Researcher: The binder covers a surface of short helices and adjoining loops on the phosphocarrier protein HPr from Mycoplasmatota.

The target sequence is: MEREFVVTNEQGIHARPATKLVQLANDFSADLDLLYKGSTVDLKSIMGVLSLGVTRGSLVVIRANGEDENEAIKQITKFFQELNN

The starting antibody Fv is: VH: QVQLQESGPGLVKPSETLSLTCTVSGGSISGYIWSWIRQPPGKGLEWIGYIDGRDFTSYNPSLKSRVTISVDTAKNQFSLNLNSVTAADTAVYYCARTDLLFDEDDDPSLAIDVWGQGTPVTVSS VL: DIVMTQSPLSLPVTPGEPASMSCRSSQSPVPSGQPILVDWYLQKPGQSPQLLIYLNSNRFSGVSDRFSGSGSGTNFTLKISRVEAEDVGVYYCMQSSIKSGTFGPGTKVDIK

Here is the predicted structure of the unmutated complex.
């Protein structure tokens, strides 16, 4: 299951939001990946997520595969809605 | 409180592989960043690299071709392998925890906030 | 490659007096305006290093307010307002990023 998100907040996915996103991802058993500009990282890896440097205006794709993938995508959607406010 | 203990052989022959393990107690290895640092006799500190709990690694460019850092969450341990050692690899090796700390502008630090005691390793014939 | 330098390499001090040491990075500020930031560590004789200051100026938990850090551009300073005998050791600055980390050569602080 994949879903696209546009990051509109001014600082992108910077260190504090990245920490929250990774903590959220670790609540799920599904495999979760973050795709950005042709790179793929484990969404459960704080250093992986930070290494991408996702900036304002960027498109990211979340890939979820596992038993709780639907709930994971639902909660990640809420995260991006809150981040973009 | 988190404590770190290095273990492994203190003597390694040239051209062989140096293998060290760090045992983490007082906390989980998951969700944190774990580093190796070394200090040659009478010299300063040299960062070797880190691993997070999901196998993301970064290595010192001067060592990258010879270094592997790995994590074993079941044993609550992380390890260092350094291949093809020479006398220049003689040092005290520290395992450590790297933490994300923030300033008021949300700038992150990759600060090393917990250090092991260090284990001396000599590379000699 | 980033090179960190420290000055002085040896710093004799008198207890009760202030002390100051510096660190410099070979890296220039990036076009995005991201600051260059360093952490400071103390290694007391026979001990492992310990974190003192992170992100130029933030004291780590439990560190005496006698220690302060500052810096801008490529120049960074650690100050001790009143030196105590237990402050003896080698002080390292370190610049770290997601991709790498680099220590300076150290400033050795000794009692005169």
């Amino acid at each position: 299951m994949e879903r696209e998100f546009v990051v509109t907040n001014e600082q992108g996915i910077h260190a504090r939001p990245a920490t929250k996103l990774v903590q959220l991802a670790n609540d799920f058993s599904a495999d979760l990946d973050l795709l950005y500009k042709g790179s793929t990282v484990d969404l459960k890896s704080i250093m992986g997520v930070l290494s991408l440097g996702v900036t304002r205006g960027s498109l990211v794709v979340i890939r979820a595969n596992g038993e709780d993938e639907n709930e994971a995508i639902k909660q990640i959607t809420k995260f991006f809605q809150e981040l973009n406010n | 409180q988190v404590q770190l203990q290095e273990s492994g052989p203190g003597l390694v022959k040239p051209s062989e592989t140096l293998s060290l393990t760090c045992t983490v107690s007082g906390g989980s290895i998951s969700g944190y960043i774990w580093s190796w640092i070394r200090q040659p006799p009478g010299k300063g500190l040299e960062w070797i690299g880190y691993i997070d709990g999901r196998d993301f690694t970064s290595y010192n460019p001067s060592l990258k071709s010879r270094v592997t850092i790995s994590v074993d969450t079941a044993k609550n341990q992380f390890s260092l392998n350094l291949n093809s050692v020479t006398a220049a690899d003689t040092a005290v090796y520290y395992c450590a925890r790297t933490d994300l700390l923030f300033d008021e502008d949300d700038d992150p630090s990759l600060a090393i906030d917990v250090w092991g005691q260090g284990t001396p390793v000599t590379v000699s014939s | 490659d980033i090179v960190m330098t420290q000055s002085p390499l040896s710093l004799p001090v008198t207890p009760g007096e202030p002390a100051s040491m510096s660190c410099r990075s070979s890296q220039s500020p990036v076009p995005s305006g991201q600051p260059i930031l360093v952490d400071w560590y103390l290694q007391k004789p026979g001990q492992s290093p310990q974190l003192l200051i992170y992100l130029n100026s933030n004291r780590f938990s439990g560190v005496s307010d006698r220690f302060s850090g500052s810096g801008s551009g490529t120049n960074f300073t650690l100050k001790i307002s009143r030196v105590e005998a237990e402050d003896v050791g080698v002080y390292y600055c370190m610049q770290s990023s997601i991709k790498s980390g680099t220590f300076g050569p150290g400033t050795k602080v000794d009692i005169k």

What holds them together?

Modeller: Every structure and binding outcome here is computed, with no measurement behind it. Numbering runs sequentially along each chain; binder residues carry VH or VL, and unlabelled residues are the target's. Hydrophobic binder side chains gather around Ile46, Met47 and Leu50. VH Asp52 hydrogen-bonds to Ser45, while salt bridges join VH Arg54 to Asp42 and VH Asp106 to Arg16.

Researcher: What do VH p.Leu110Met in CDR-H3 and VL p.Ile98Val in CDR-L3 do?

Modeller: Predicted binding is about the same, so the starting design remains the current lead. VH Met110 loses the leucine's contact with Met47, and the shorter VL Val98 keeps Met47 but gives up Leu50 and Ser51. The contacts don't explain why this costs so little.

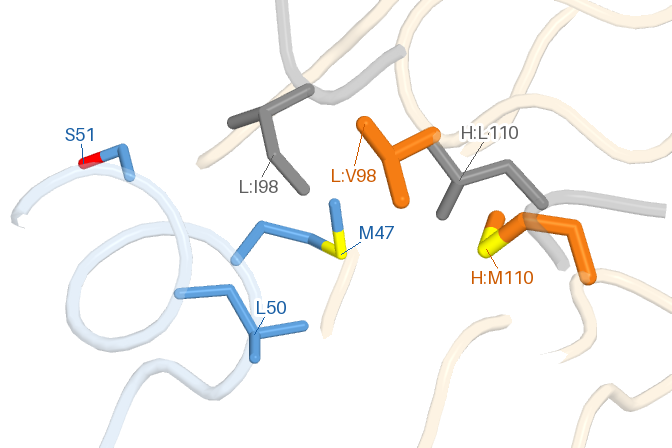
VL p.Ile98Val and VH p.Leu110Met beside Met47, Leu50 and Ser51, with old side chains gray, new ones orange and target residues blue. The close-ups each come from a single predicted structure, whose polar contacts are dashed; the discussion ignores those that don't recur across predictions.

Researcher: And VH p.Phe56Tyr, in CDR-H2?

Modeller: The modelled interface holds level, and the change is not kept. The ring still lies against Met47, Gly48 and Ser51. Its new hydroxyl hydrogen-bonds to Ser51, perhaps only repaying the cost of leaving water.

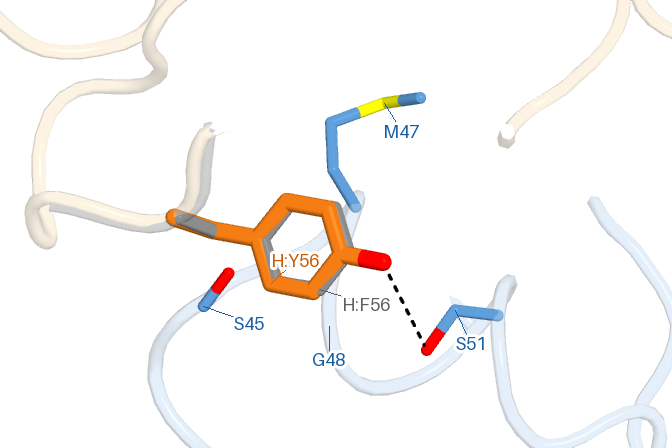
VH p.Phe56Tyr with Ser45, Met47, Gly48 and Ser51.

Researcher: What about VH p.Tyr50Ile with VH p.Asp52Thr, in the same loop?

Modeller: This mutant is expected to be a far weaker binder. VH Tyr50 originally touches Met47, and VH Asp52 hydrogen-bonds to Ser45 and the Met47 backbone. The mutant cannot be placed reliably on the target; losing the ring, the carboxylate or both could be responsible.

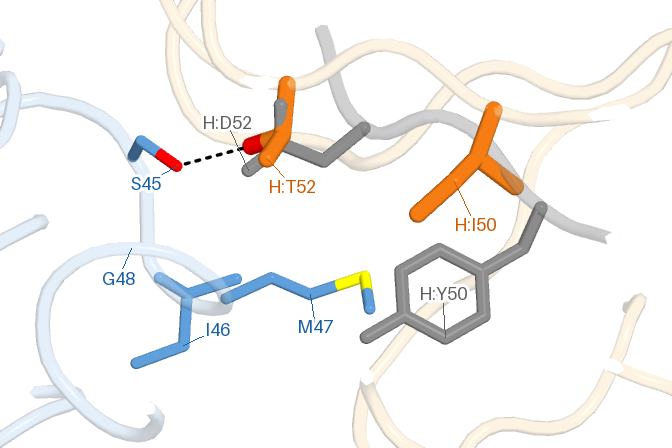
VH p.Asp52Thr and VH p.Tyr50Ile near Ser45, Ile46, Met47 and Gly48.

Researcher: How does VH p.Asp52Tyr fare with VH p.Phe56Leu?

Modeller: The modelled interface deteriorates sharply, leaving no trustworthy binding position. A bulky tyrosine probably fits poorly where aspartate bonds to Ser45, though removing the ring over Met47 and Gly48 may also matter.

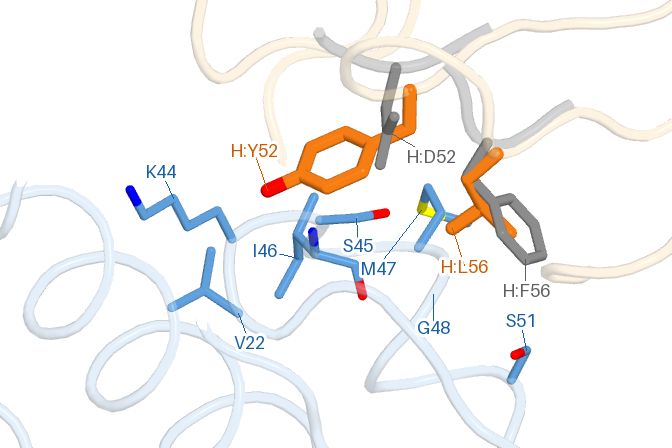
VH p.Asp52Tyr and VH p.Phe56Leu laid onto the earlier design's pose, near Ser45, Met47, Gly48 and Ser51.

Researcher: What happens with VH p.Pro108Asp in CDR-H3 and VL p.Val30Leu in CDR-L1?

Modeller: The modelled interface improves, and this mutant becomes the current lead. VH Asp108 touches Ala15 as the proline does, and neither residue at VL 30 makes steady contact. The gains appear nearby: VH Leu100 reaches Ala15, VH Asp103 forms a backbone hydrogen bond with Arg16, and VH Asp106 hydrogen-bonds to His14. Removing proline may let the loop settle differently, but neither change can be credited alone.

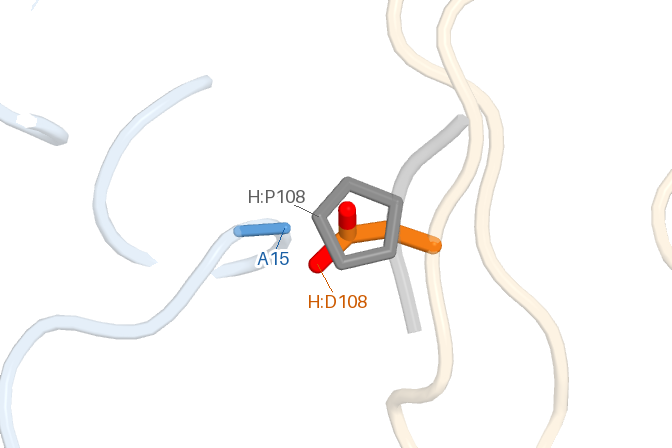
VH p.Pro108Asp beside Ala15.

Researcher: And VH p.Ile33Leu in CDR-H1 with VH p.Leu100Trp in CDR-H3?

Modeller: A much weaker binder is expected. VH Leu33 keeps Met47 but loses Ile46. VH Trp100 adds Thr19 and Met47 to the leucine's Ala15, Ile46 and Leu50, and VH Ser30 gains a hydrogen bond to Asn26. However, VH Asp106 no longer rests against His14, nor VL Ile98 against Leu50. The large indole may shift the fit, although either change could be at fault.

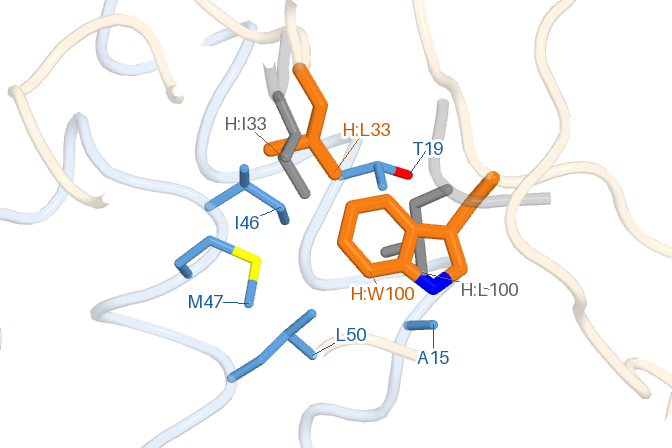
VH p.Leu100Trp and VH p.Ile33Leu with Ala15, Thr19, Ile46, Met47 and Leu50.

Researcher: Back in CDR-H2, what of VH p.Arg54Asn with VH p.Phe56Tyr?

Modeller: The modelled interface deteriorates. VH Asn54 still touches Lys44 and Ser45 but loses the arginine's salt bridge to Asp42, while VH Tyr56 keeps Met47 and Gly48. Since that tyrosine alone is neutral in the starting design, the missing arginine is the likelier cause.

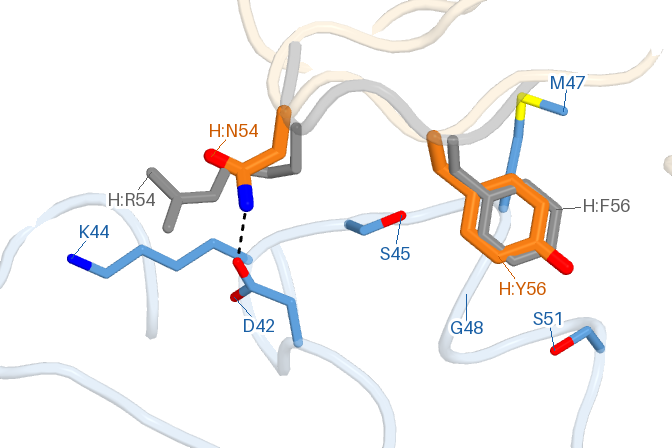
VH p.Arg54Asn and VH p.Phe56Tyr near Asp42, Lys44, Ser45, Met47 and Gly48.

Researcher: Suppose the pair is VH p.Arg54Gln and VH p.Phe56Ser?

Modeller: That is also expected to bind more weakly. VH Gln54 reaches Asp42, Lys44 and Ser45 but has no charge for a salt bridge, and the small VH Ser56 retains Met47 while losing Gly48. Both losses may contribute.

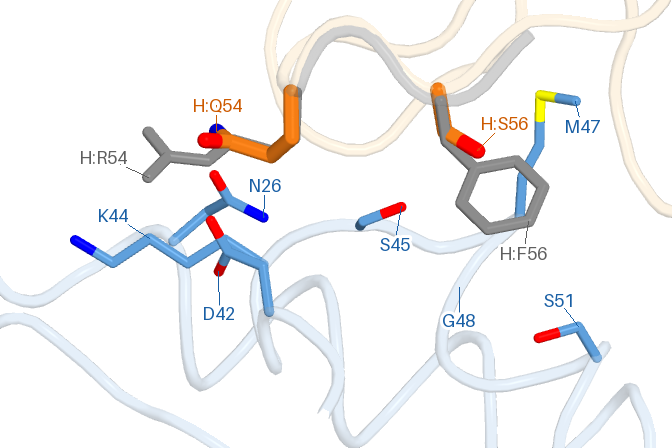
VH p.Arg54Gln and VH p.Phe56Ser with Asp42, Lys44, Ser45, Met47 and Gly48.

Researcher: What does VL p.Lys99Phe do in CDR-L3?

Modeller: It is expected to give a stronger binder, and it joins the current lead. The lysine has no stable partner on the target, whereas phenylalanine rests against Ser51, plausibly extending the covered surface. Elsewhere, VH Asp52 gains Ile46 and VH Leu101 meets Arg16 and Thr19, while VH Phe102 leaves Ala15 and Arg16.

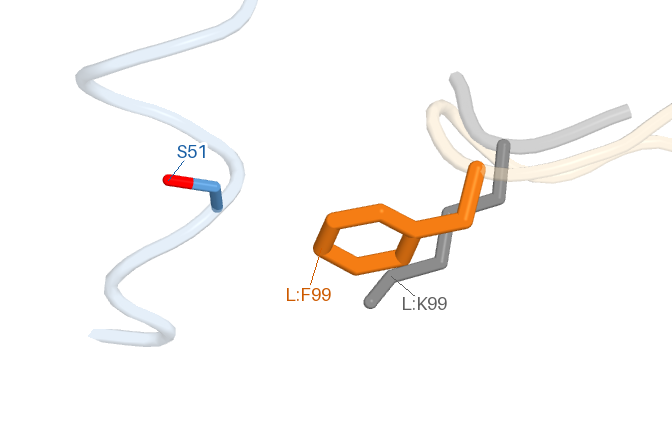
VL p.Lys99Phe beside Ser51.

Researcher: How about VH p.Arg54His?

Modeller: Weaker binding is predicted. Histidine keeps Lys44 and Ser45 but replaces the Asp42 salt bridge with a hydrogen bond, and VH Leu100 loses Ala15. As histidine is mostly uncharged, this suggests that the charge matters.

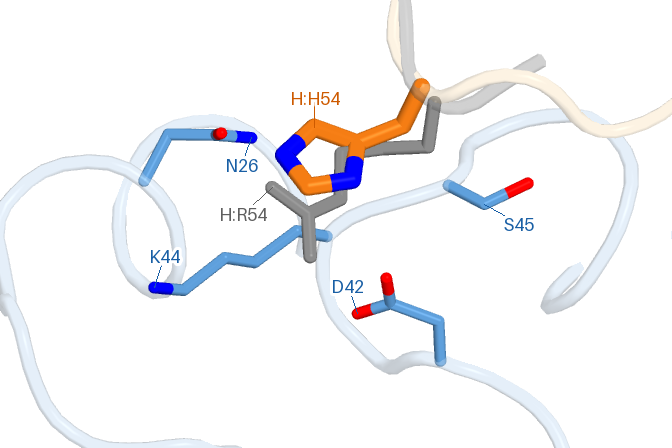
VH p.Arg54His near Asn26, Asp42, Lys44 and Ser45.

Researcher: And VL p.Pro29Leu, in CDR-L1?

Modeller: The modelled interface is essentially unchanged, so the current lead stands. Neither residue consistently touches the target, which probably explains the indifference.

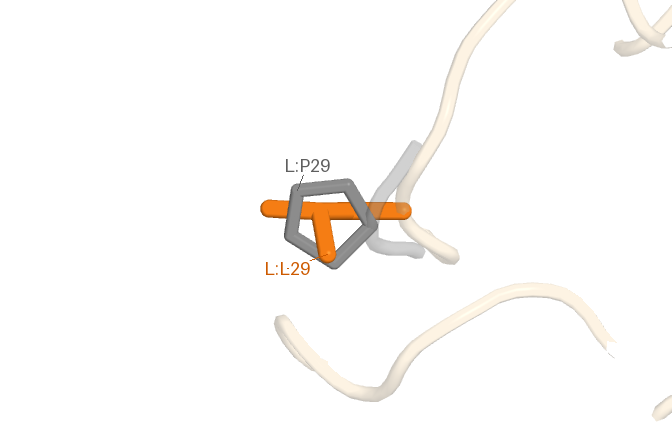
VL p.Pro29Leu, with no target residue close enough to draw.

Researcher: What comes of VH p.Asp52Tyr with VH p.Asp108Val?

Modeller: The modelled interface deteriorates severely. In the current lead, VH Asp52 hydrogen-bonds to Ser45 and the backbone of Ile46 and Met47, while VH Asp108 touches His14 and bonds to the Ala15 backbone. With both carboxylates gone, the docking is too uncertain to describe, and the two effects cannot be separated.

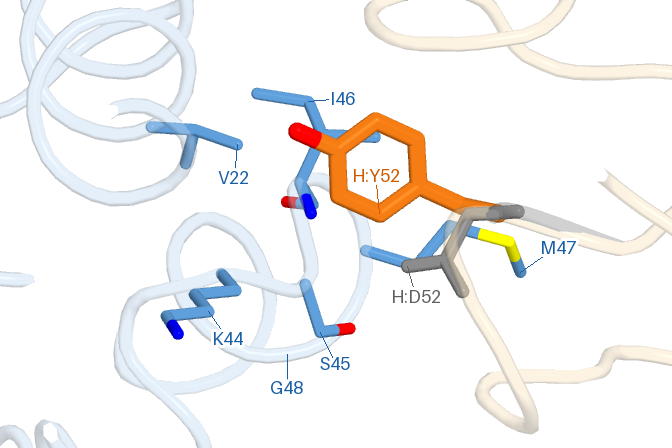
VH p.Asp52Tyr laid onto the earlier design's pose, near Lys44, Ser45, Ile46 and Met47.

Researcher: What about VL p.Ile98Leu?

Modeller: This mutant is expected to be a weaker binder. Leucine keeps Leu50 but trades Ser51 for Met47, and VH Asp108 loses His14. Valine is tolerated here in an earlier pair despite also losing Ser51, so branching next to the backbone may matter more than that contact.

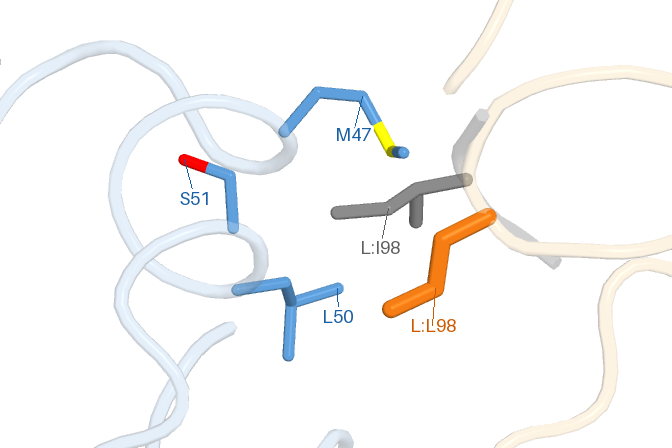
VL p.Ile98Leu with Met47, Leu50 and Ser51.

Researcher: And VH p.Arg54Gly?

Modeller: The modelled interface deteriorates. Glycine only grazes Asp42, Lys44 and Ser45, and the lost salt bridge is again a likely cause. CDR-H3 contacts also shift, with VH Phe102 regaining Ala15 and Arg16 as VH Leu101 leaves Arg16 and Thr19.

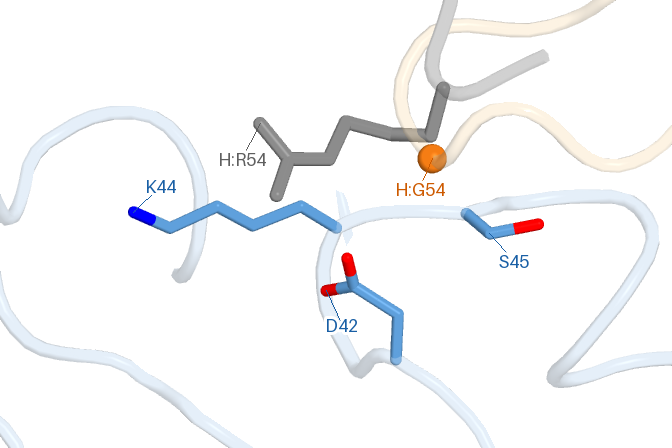
VH p.Arg54Gly beside Asp42, Lys44 and Ser45.

Researcher: What does VH p.Asp99Leu do in CDR-H3?

Modeller: The modelled interface improves, and the change is kept. Neither residue holds a contact with the target, so the effect is presumably indirect, perhaps through loop shape. VH Phe56 picks up Ser51, VH Leu100 meets Leu50 and VH Phe102 reaches Ala15, while VH Asp52 stops packing against Ile46 and VH Leu101 releases Arg16 and Thr19.

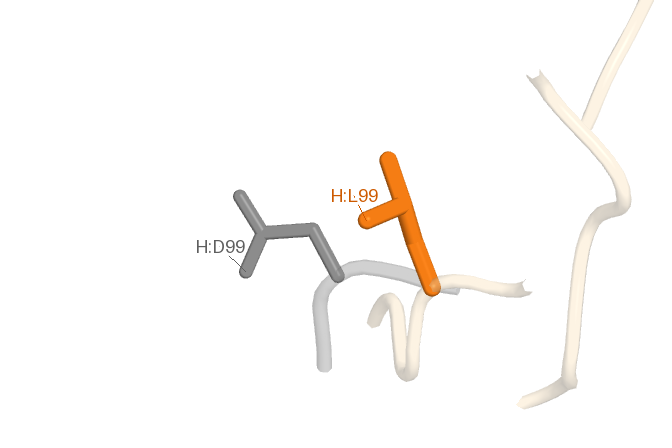
VH p.Asp99Leu, with no target residue near enough to show.

Researcher: Which design is best overall?

Modeller: The one carrying VH p.Asp99Leu, VH p.Pro108Asp, VL p.Val30Leu and VL p.Lys99Phe. It is expected to be a far stronger binder than the start, with a confidently predicted interface.

Its sequence is: VH: QVQLQESGPGLVKPSETLSLTCTVSGGSISGYIWSWIRQPPGKGLEWIGYIDGRDFTSYNPSLKSRVTISVDTAKNQFSLNLNSVTAADTAVYYCARTLLLFDEDDDDSLAIDVWGQGTPVTVSS VL: DIVMTQSPLSLPVTPGEPASMSCRSSQSPLPSGQPILVDWYLQKPGQSPQLLIYLNSNRFSGVSDRFSGSGSGTNFTLKISRVEAEDVGVYYCMQSSIFSGTFGPGTKVDIK

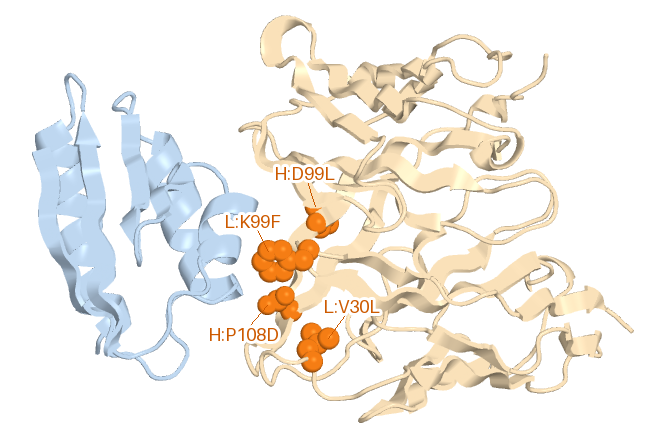
The whole final complex, with the target pale blue, the binder pale orange and side chains that differ from the start as orange spheres.

Researcher: So what does this target want from a binder?

Modeller: The predictions favor hydrophobic cover over the stretch from Ile46 to Ser51: aliphatic VH Ile33, VH Leu100 and VL Ile98, with aromatic rings at VH 50, VH 56 and VL 99. Beside it, they favor the small acidic VH Asp52 against Ser45 and the neighbouring backbone, and the long, positive VH Arg54 against Asp42. Across His14, Ala15 and Arg16, VH Phe102 and VH Asp108 supply packing, VH Asp103 a backbone hydrogen bond and VH Asp106 a salt bridge. Away from direct contact, leucine is preferred to aspartate at VH 99.

They disfavor uncharged residues at VH 54 and leucine at VL 98. Replacing VH Asp52 or putting tryptophan at VH 100 accompanies the largest predicted losses, though that evidence comes only from paired changes.